The target is ribosome-recycling factor from Katanobacteria, a protein that helps take ribosomes apart after translation. The site is a largely helical surface where nonpolar patches lie among charged side chains.

The target sequence, possibly a single domain, is: MQVNDLSQKLALSLEYFISELTKIRTGRASSILVENIEVAAYGSKMKIKELGSISVPEPQVILISPWDKSLLSEIDKALRESTLGVNPITGSDTVKVVIPSLTEERRKEMVKVVSTKLEECRNSVRNIRQDAMKEIDKAFADKEIGEDEKFSSKDKVEEVVKDFSHRADETAEKKKDDILRV

The starting design, a 66-residue minibinder, is: SRNLTPKQKELIEILKQYKDILDEDEFLVLALRIARKYFDGSAEELNEFLAEAFDVADAAEKRRNQ

Predicted complex (target, then binder):
């Protein structure tokens, strides 16, 4: 395996890990929390995202501005009846949703999920490292590289793996701190 | 502070437009996708770009915490 392939595989593993962290909710507002909630509209059931614009003007606030203002009360009702546990504030033109803070118990559960995702990333990195080391040993055994190049290549693999492992660890730690911040 | 190539500098400036819009995790995913797309033939360029992108993310986080 060339060093270029190593860095690509490591970057892919890190990208996947961090993308999984974006899915872990920190108890802050996001349009995804409400956009698929069904509202009784026009004799049918329609999703909020089909009925108006959804914005997040503040970290704990979701603002819904329906295209048809006659739907404000049905949107309010659907939000109250949802599993979100919210009490919307309905104005003349908008419905405002304030997302309650997560409990300490729930935050601890999320931190554990981050740790699990980090361990999955560490396992992937370890496998990528082992494959790279095997290829270097094979190239030496096949006389394609000399002894100095073997050790130089192994040192480079360790350096790159260390950099990616540190980035994964640091990202996980920052995510855990963010989750635990009230 | 790094000796970046002109291409790396251009891509970093594009990334900087998103540092105050995206959450840190979203920003880092974007940076990793750009790195993998534009530097697949050079491990050194990919790694130098990522190091700079992570420094940008750290600097932006520190400003938000002041």
């Amino acid at each position: 395996m060339q060093v270029n392939d190593l860095s690509q595989k490591l970057a892919l593993s890190l990208e996947y890990f961090i993308s999984e962290l974006t899915k872990i909710r920190t108890g802050r507002a996001s349009s995804i929390l409400v956009e698929n909630i069904e509202v009784a509209a026009y004799g049918s059931k329609m999703k909020i995202k089909e009925l108006g614009s959804i914005s997040v003007p503040e970290p704990q606030v979701i603002l819904i501005s329906p295209w048809d203002k006659s739907l404000l009360s049905e949107i309010d009702k659907a939000l109250r009846e949802s599993t979100l546990g919210v009490n919307p504030i309905t104005g003349s033109d908008t419905v405002k949703v304030v997302i309650p803070s997560l409990t300490e118990e729930r935050r601890k559960e999320m931190v554990k999920v981050v740790s699990t995702k980090l361990e999955e990333c560490r396992n992937s990195v370890r496998n990528i490292r082992q494959d790279a080391m095997k290829e270097i040993d094979k190239a030496f055994a096949d006389k394609e590289i000399g002894e100095d190049e073997k050790f130089s290549s192994k040192d480079k693999v360790e350096e790159v793996v260390k950099d990616f492992s540190h980035r994964a660890d640091e990202t996980a730690e920052k995510k855990k701190d963010d989750i635990l911040r009230v | 502070s790094r000796n970046l190539t002109p291409k790396q500098k251009e891509l970093i400036e594009i990334l900087k437009q998103y540092k105050d819009i995206l959450d840190e995790d979203e920003f880092l995913v974007l940076a990793l996708r750009i790195a993998r797309k534009y530097f697949d033939g050079s491990a050194e360029e990919l790694n130098e770009f990522l190091a700079e992108a992570f420094d940008v993310a750290d600097a932006a986080e520190k400003r938000r915490n002041q």

Every structure here is predicted, and every binding outcome is inferred from those structures, not measured.

Binder helix 2 lies along the target from Gln8 to Thr22, while helix 3 reaches from target Val3 and Asn4 to Phe164, Arg167 and Lys174. Each round mutates the working design, the best binder so far, and mutations carry forward only when they improve on it.

In round 1, the binder bearing isoleucine in place of Leu46 and glutamate in place of Ala51 is predicted to stick far worse than the starting design. Leu46 rests against target Gln8 and Ala51 grazes target Arg167, but the variant has no reliable placement. A beta-branched residue in helix 3 or the new charge could be responsible.

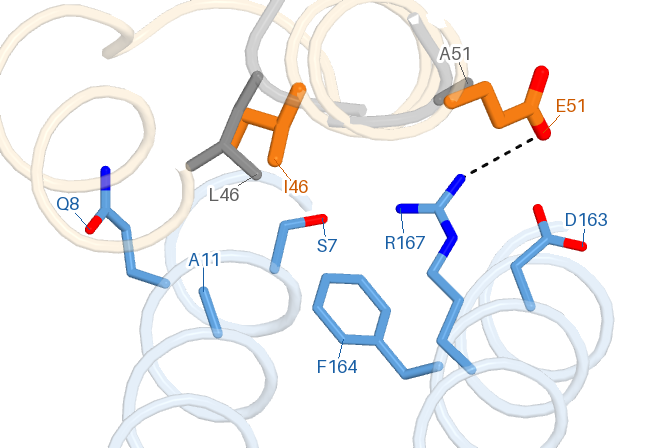
Isoleucine in place of Leu46 and glutamate in place of Ala51, with old side chains gray, new ones orange, and target residues, including Gln8 and Arg167, blue. Throughout, dashed lines are the polar contacts of just the one model drawn; the text goes by what most predictions agree on, which may be fewer bonds.

Round 2 puts histidine in place of Arg33 and leucine in place of Ala43, and predicted binding is judged worse. The shorter histidine loses the salt bridge to target Glu15. Leucine reaches target Ser7, Lys156 and Val160, but binder positions 41 and 43 both lose their backbone hydrogen bonds to target Asn4, perhaps because the added bulk displaces them.

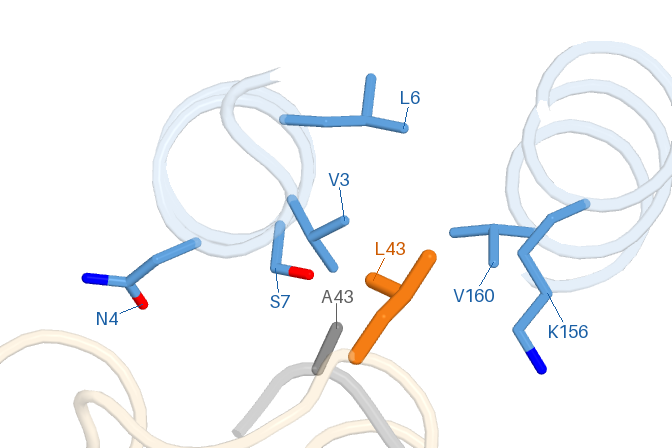
Leucine in place of Ala43, near target Val3, Asn4 and Val160.

Taken on its own, glutamate in place of Leu50, in round 3, appears to disfavor modelled binding strongly. Leucine sits against target Phe164, whereas the variant finds no dependable pose. Burying a carboxylate beside that ring probably strips away water with little compensation.

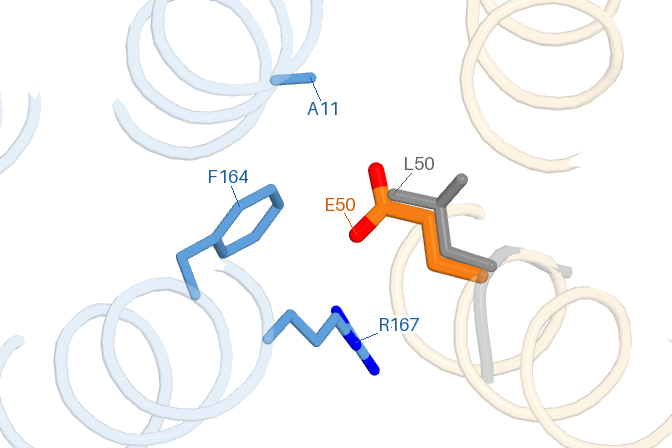
Glutamate in place of Leu50, overlaid on the earlier pose near target Phe164.

With arginine in place of Leu32 and leucine in place of Arg36, the round 4 binder is expected to hold far worse. Leu32 nestles among target Ala11, Leu14 and Glu15, while Arg36 bonds to target Gln8 and Glu15. The swap yields no credible complex, plausibly because it puts charge on a nonpolar patch and removes a salt bridge.

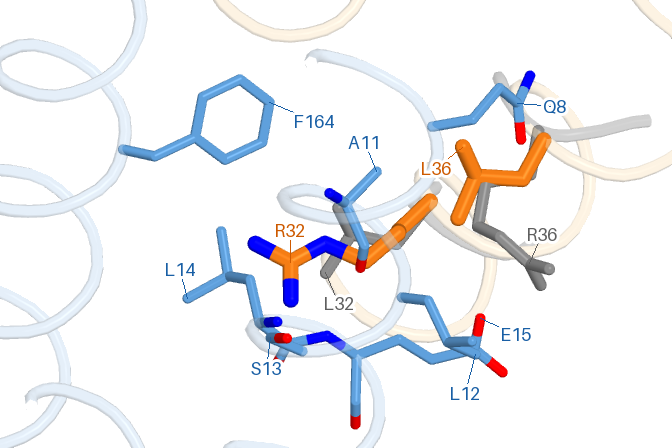
Arginine in place of Leu32 and leucine in place of Arg36, overlaid on the earlier pose near target Ala11 and Glu15.

Round 5 brings tyrosine in place of Leu50 and leucine in place of Phe54, and computed binding is judged far worse. The original pair covers target Phe164 and Arg167, and the variant cannot be placed with confidence. Shape may matter here as much as hydrophobicity.

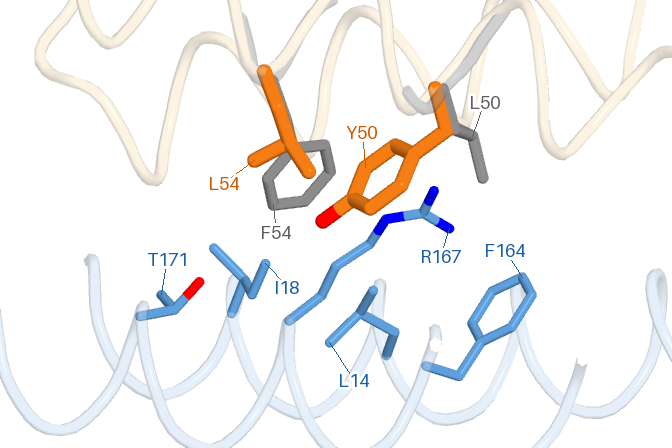
Tyrosine in place of Leu50 and leucine in place of Phe54, overlaid on the earlier pose near target Phe164 and Arg167.

By itself, phenylalanine in place of Leu46, in round 6, appears to disfavor predicted binding. Contact shifts from target Gln8 to Ser7 and Ala11, suggesting that the rigid ring finds room but fits less comfortably.

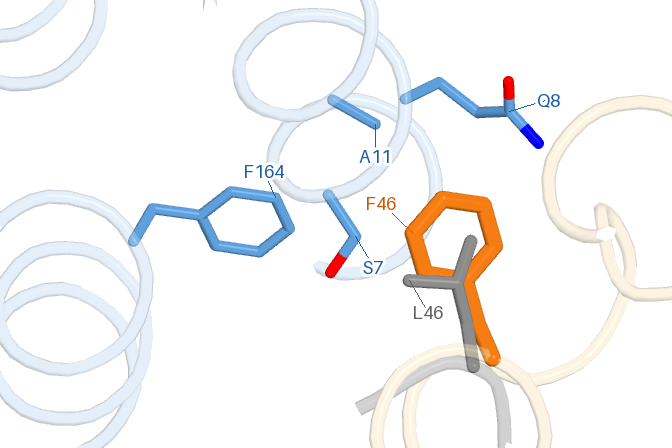
Phenylalanine in place of Leu46, near target Ser7, Gln8 and Ala11.

In round 7, the binder bearing arginine in place of Leu28, glutamine in place of Ala35 and lysine in place of Arg36 is predicted to stick far worse. Originally, Leu28 meets target Ile18, Ala35 skims target Gln8, and Arg36 pairs with target Glu15. No trustworthy pose remains. A charge beside the target's isoleucine is one suspect, and lysine also offers fewer hydrogen bonds than arginine.

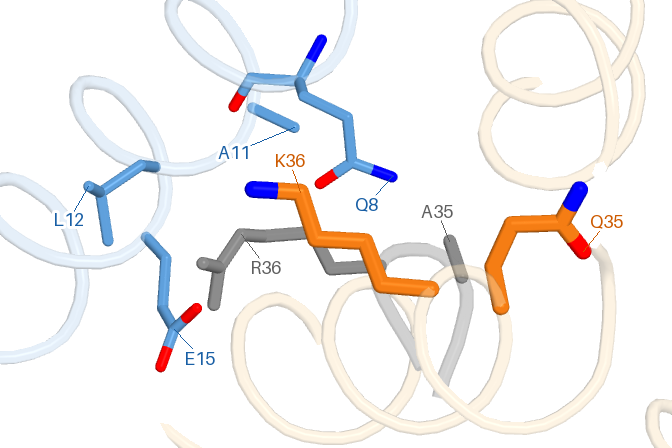
Lysine in place of Arg36 and glutamine in place of Ala35, overlaid on the earlier pose near target Gln8 and Glu15.

Round 8 sets valine in place of Arg33 and alanine in place of Gly41, and modelled binding is judged far worse. The variant's placement is uncertain. Valine cannot replace the salt bridge to target Glu15, and alanine may restrict the loop backbone that bonds to target Asn4.

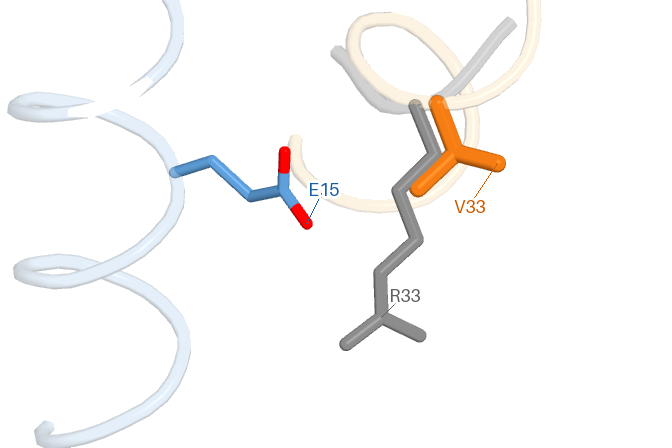
Valine in place of Arg33, overlaid on the earlier pose near target Glu15.

Together, leucine in place of Ala43 and arginine in place of Leu46, in round 9, appear to disfavor predicted binding strongly. The original residues lie against target Val3, Asn4 and Gln8. Enlarging both may crowd this end of the interface, and no convincing pose emerges. The starting design is still the working design.

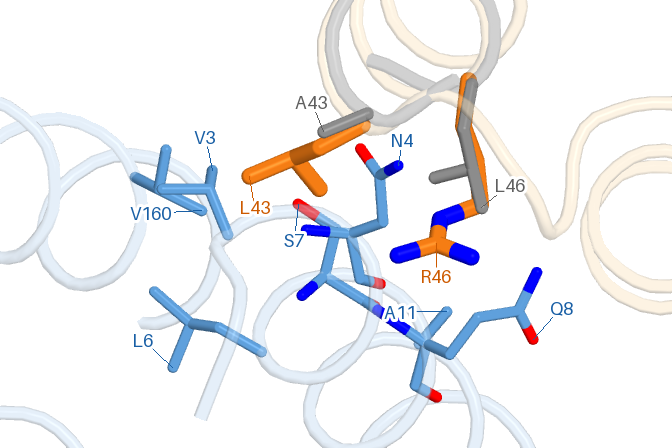
Leucine in place of Ala43 and arginine in place of Leu46, overlaid on the earlier pose near target Val3, Asn4 and Gln8.

In round 10, the binder bearing valine in place of Asp25 and methionine in place of Leu32 is predicted to stick better. Valine gives up a salt bridge to target Lys175 but adds target Leu21 to its contacts with Ile18 and Thr22. Methionine keeps leucine's partners, and binder Leu50 now also meets target Arg167. Broader nonpolar packing may explain the gain, though neither mutation can be credited alone. Both enter the working design.

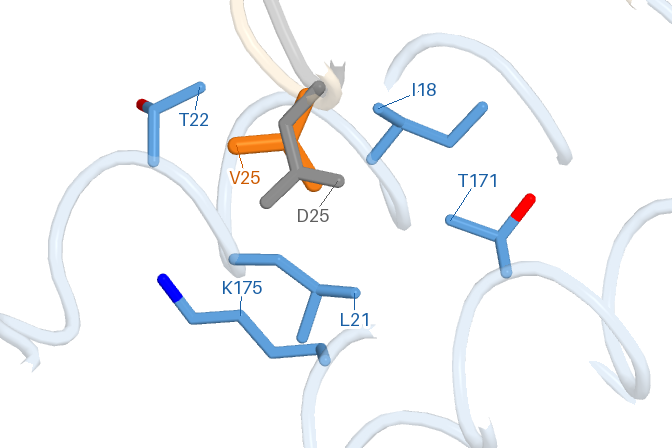
Valine in place of Asp25, near target Ile18, Leu21, Thr22 and Lys175.

Round 11 puts aspartate in place of Glu26 and glutamine in place of Leu50, and computed binding is judged far worse. Glu26 touches target Thr22 and Leu50 spans target Phe164 and Arg167, but the variant lacks a reliable pose. Even uncharged polarity may be unwelcome at position 50, although the shorter aspartate could contribute.

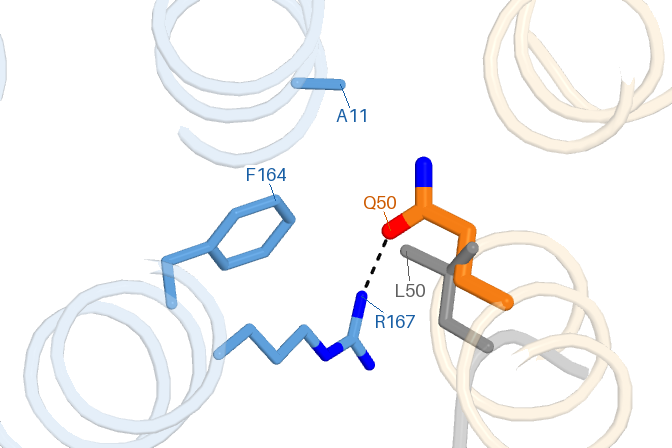
Glutamine in place of Leu50, near target Phe164 and Arg167.

As a set, asparagine in place of Arg33, threonine in place of Arg36 and aspartate in place of Glu61, in round 12, appear to disfavor modelled binding strongly. Both salt bridges to target Glu15 vanish, although threonine hydrogen-bonds to it and still touches target Ala11 and Leu12. Position 61 also loses its bridge to target Arg181. The lost charge pairs are a likely cause.

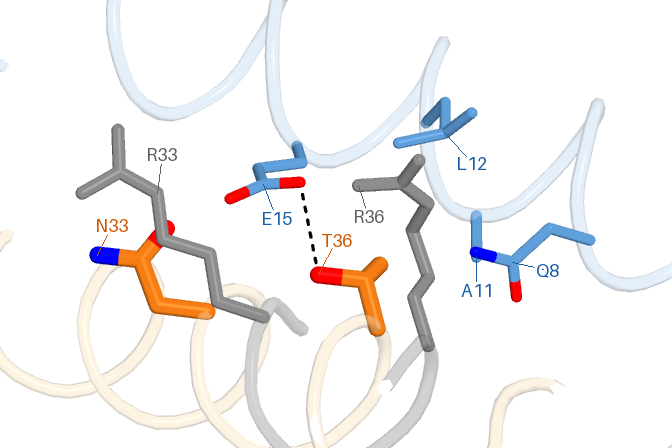
Asparagine in place of Arg33 and threonine in place of Arg36, near target Leu12 and Glu15.

With leucine in place of Ala43 and methionine in place of Leu50, the round 13 binder is expected to hold far worse. The working design meets target Val3 and Asn4 through Ala43, and target Phe164 and Arg167 through Leu50. The variant has no dependable placement, so staying nonpolar seems insufficient for at least one position.

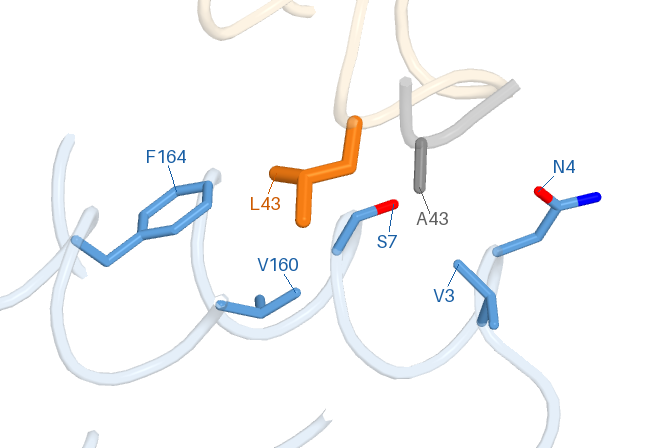
Leucine in place of Ala43, near target Val3, Asn4 and Ser7.

Round 14 sets arginine in place of Glu61, and predicted binding is judged better. Glutamate pairs with target Arg181. Arginine instead forms a salt bridge with target Asp178, lies along target Lys174 and hydrogen-bonds to its backbone. These gains apparently outweigh the costs: arginine sits near the positive target Arg181, and binder Glu24 loses its bridge to target Lys174 and lies near the negative target Asp178. Arg61 joins the working design.

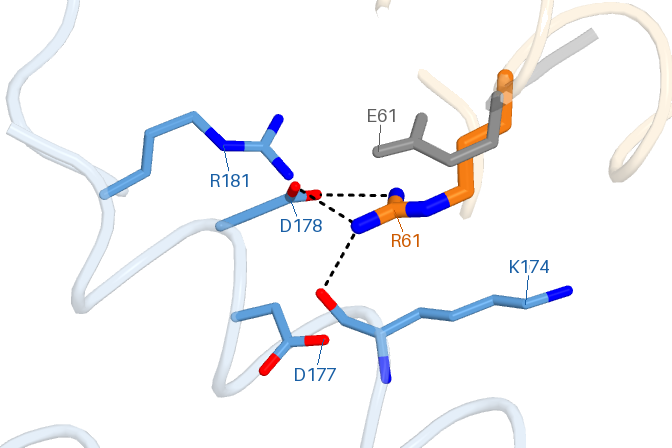
Arginine in place of Glu61, near target Lys174, Asp178 and Arg181.

Together, asparagine in place of Val25 and glutamate in place of Arg61, in round 15, appear to disfavor computed binding. Asparagine keeps target Ile18 but loses Leu21 and Thr22. Binder Glu61 and Glu24 both pair with target Lys174, which seemingly does not offset the reduced packing, the missing bridge to target Asp178 and a lost hydrogen bond from binder Asn65 to target Arg181.

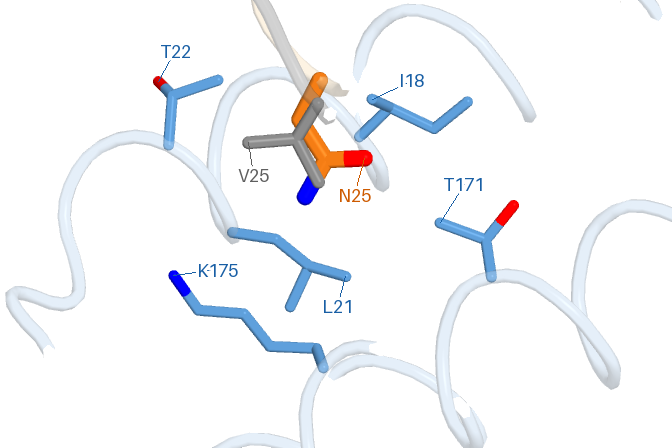
Asparagine in place of Val25, near target Ile18, Leu21 and Thr22.

In round 16, the binder bearing leucine in place of Asp23, tryptophan in place of Glu26 and serine in place of Val29 is predicted to stick far worse. Leucine and tryptophan newly reach target Ile32. However, valine's packing against target Ile18 and Ser19 gives way to glancing contacts, binder Val25 leaves target Ile18, and binder Arg33 leaves target Glu15. Contact at the edge seems a poor trade for contact at the center.

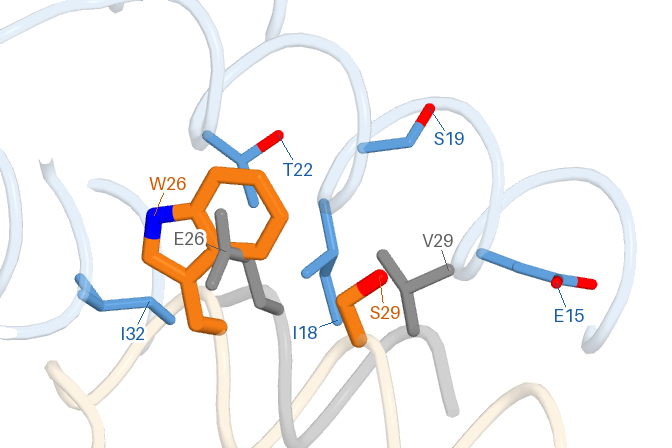
Serine in place of Val29 and tryptophan in place of Glu26, near target Ile18, Thr22 and Ile32.

Round 17 brings aspartate in place of Val25, leucine in place of Met32 and alanine in place of Asp40, and modelled binding is judged better. Aspartate regains the salt bridge to target Lys175 while giving up target Ile18 and Leu21. Leucine keeps methionine's partners, and position 40 only brushes target Asn4 and Gln8, before and after. The contacts do not clearly explain the gain. Because the round 10 mutations are reversed with Ala40 and Arg61 present, their separate effects remain unresolved. All three mutations are kept.

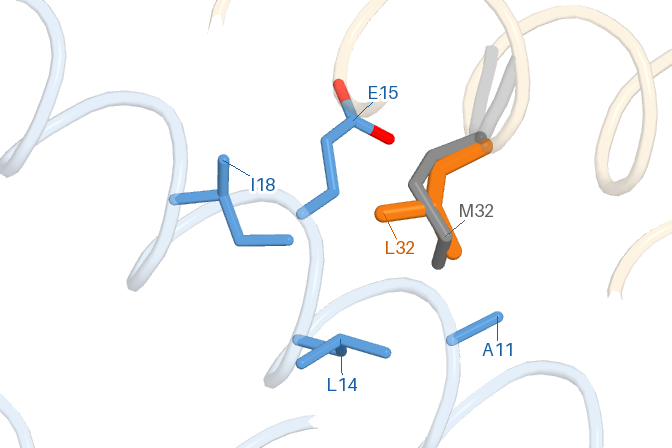
Leucine in place of Met32, near target Ala11, Leu14 and Glu15.

This variant is the best overall and is predicted to bind far better than the start, from which it differs only by alanine in place of Asp40 and arginine in place of Glu61.

Its sequence is: SRNLTPKQKELIEILKQYKDILDEDEFLVLALRIARKYFAGSAEELNEFLAEAFDVADAARKRRNQ

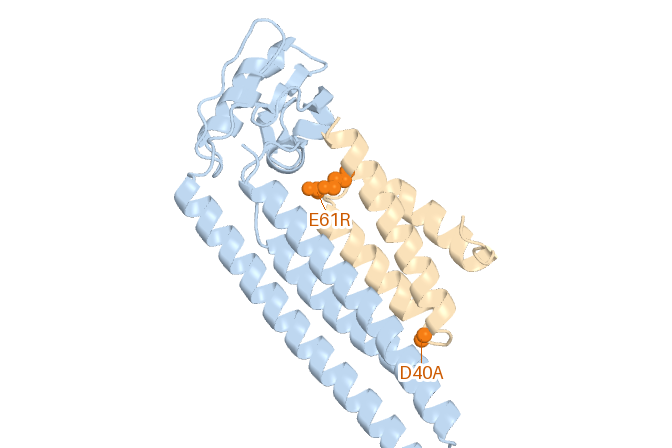
The final complex, with the target pale blue, the binder pale orange, and the changed binder side chains Ala40 and Arg61 as orange spheres.

The predictions favor a closely fitted nonpolar center: binder Leu28 and Val29 on target Ile18, leucine or methionine at position 32 on target Ala11 and Leu14, and binder Leu50 and Phe54 on target Phe164 and Arg167. Near target Asn4 and Gln8, they favor keeping the binder's small Gly41 and Ala43, with leucine rather than phenylalanine at 46.

Around that center they favor complementary charges: binder Arg33 and Arg36 for target Glu15, binder Asp58 for target Lys174, and binder Arg61 for target Asp178. Position 25 accommodates either valine for packing or aspartate for a salt bridge. The clearest thing to avoid is a negative charge at position 50. Combined mutations also argue, less directly, against enlarging position 43, replacing the helix 2 arginines, or giving up central packing to reach the rim.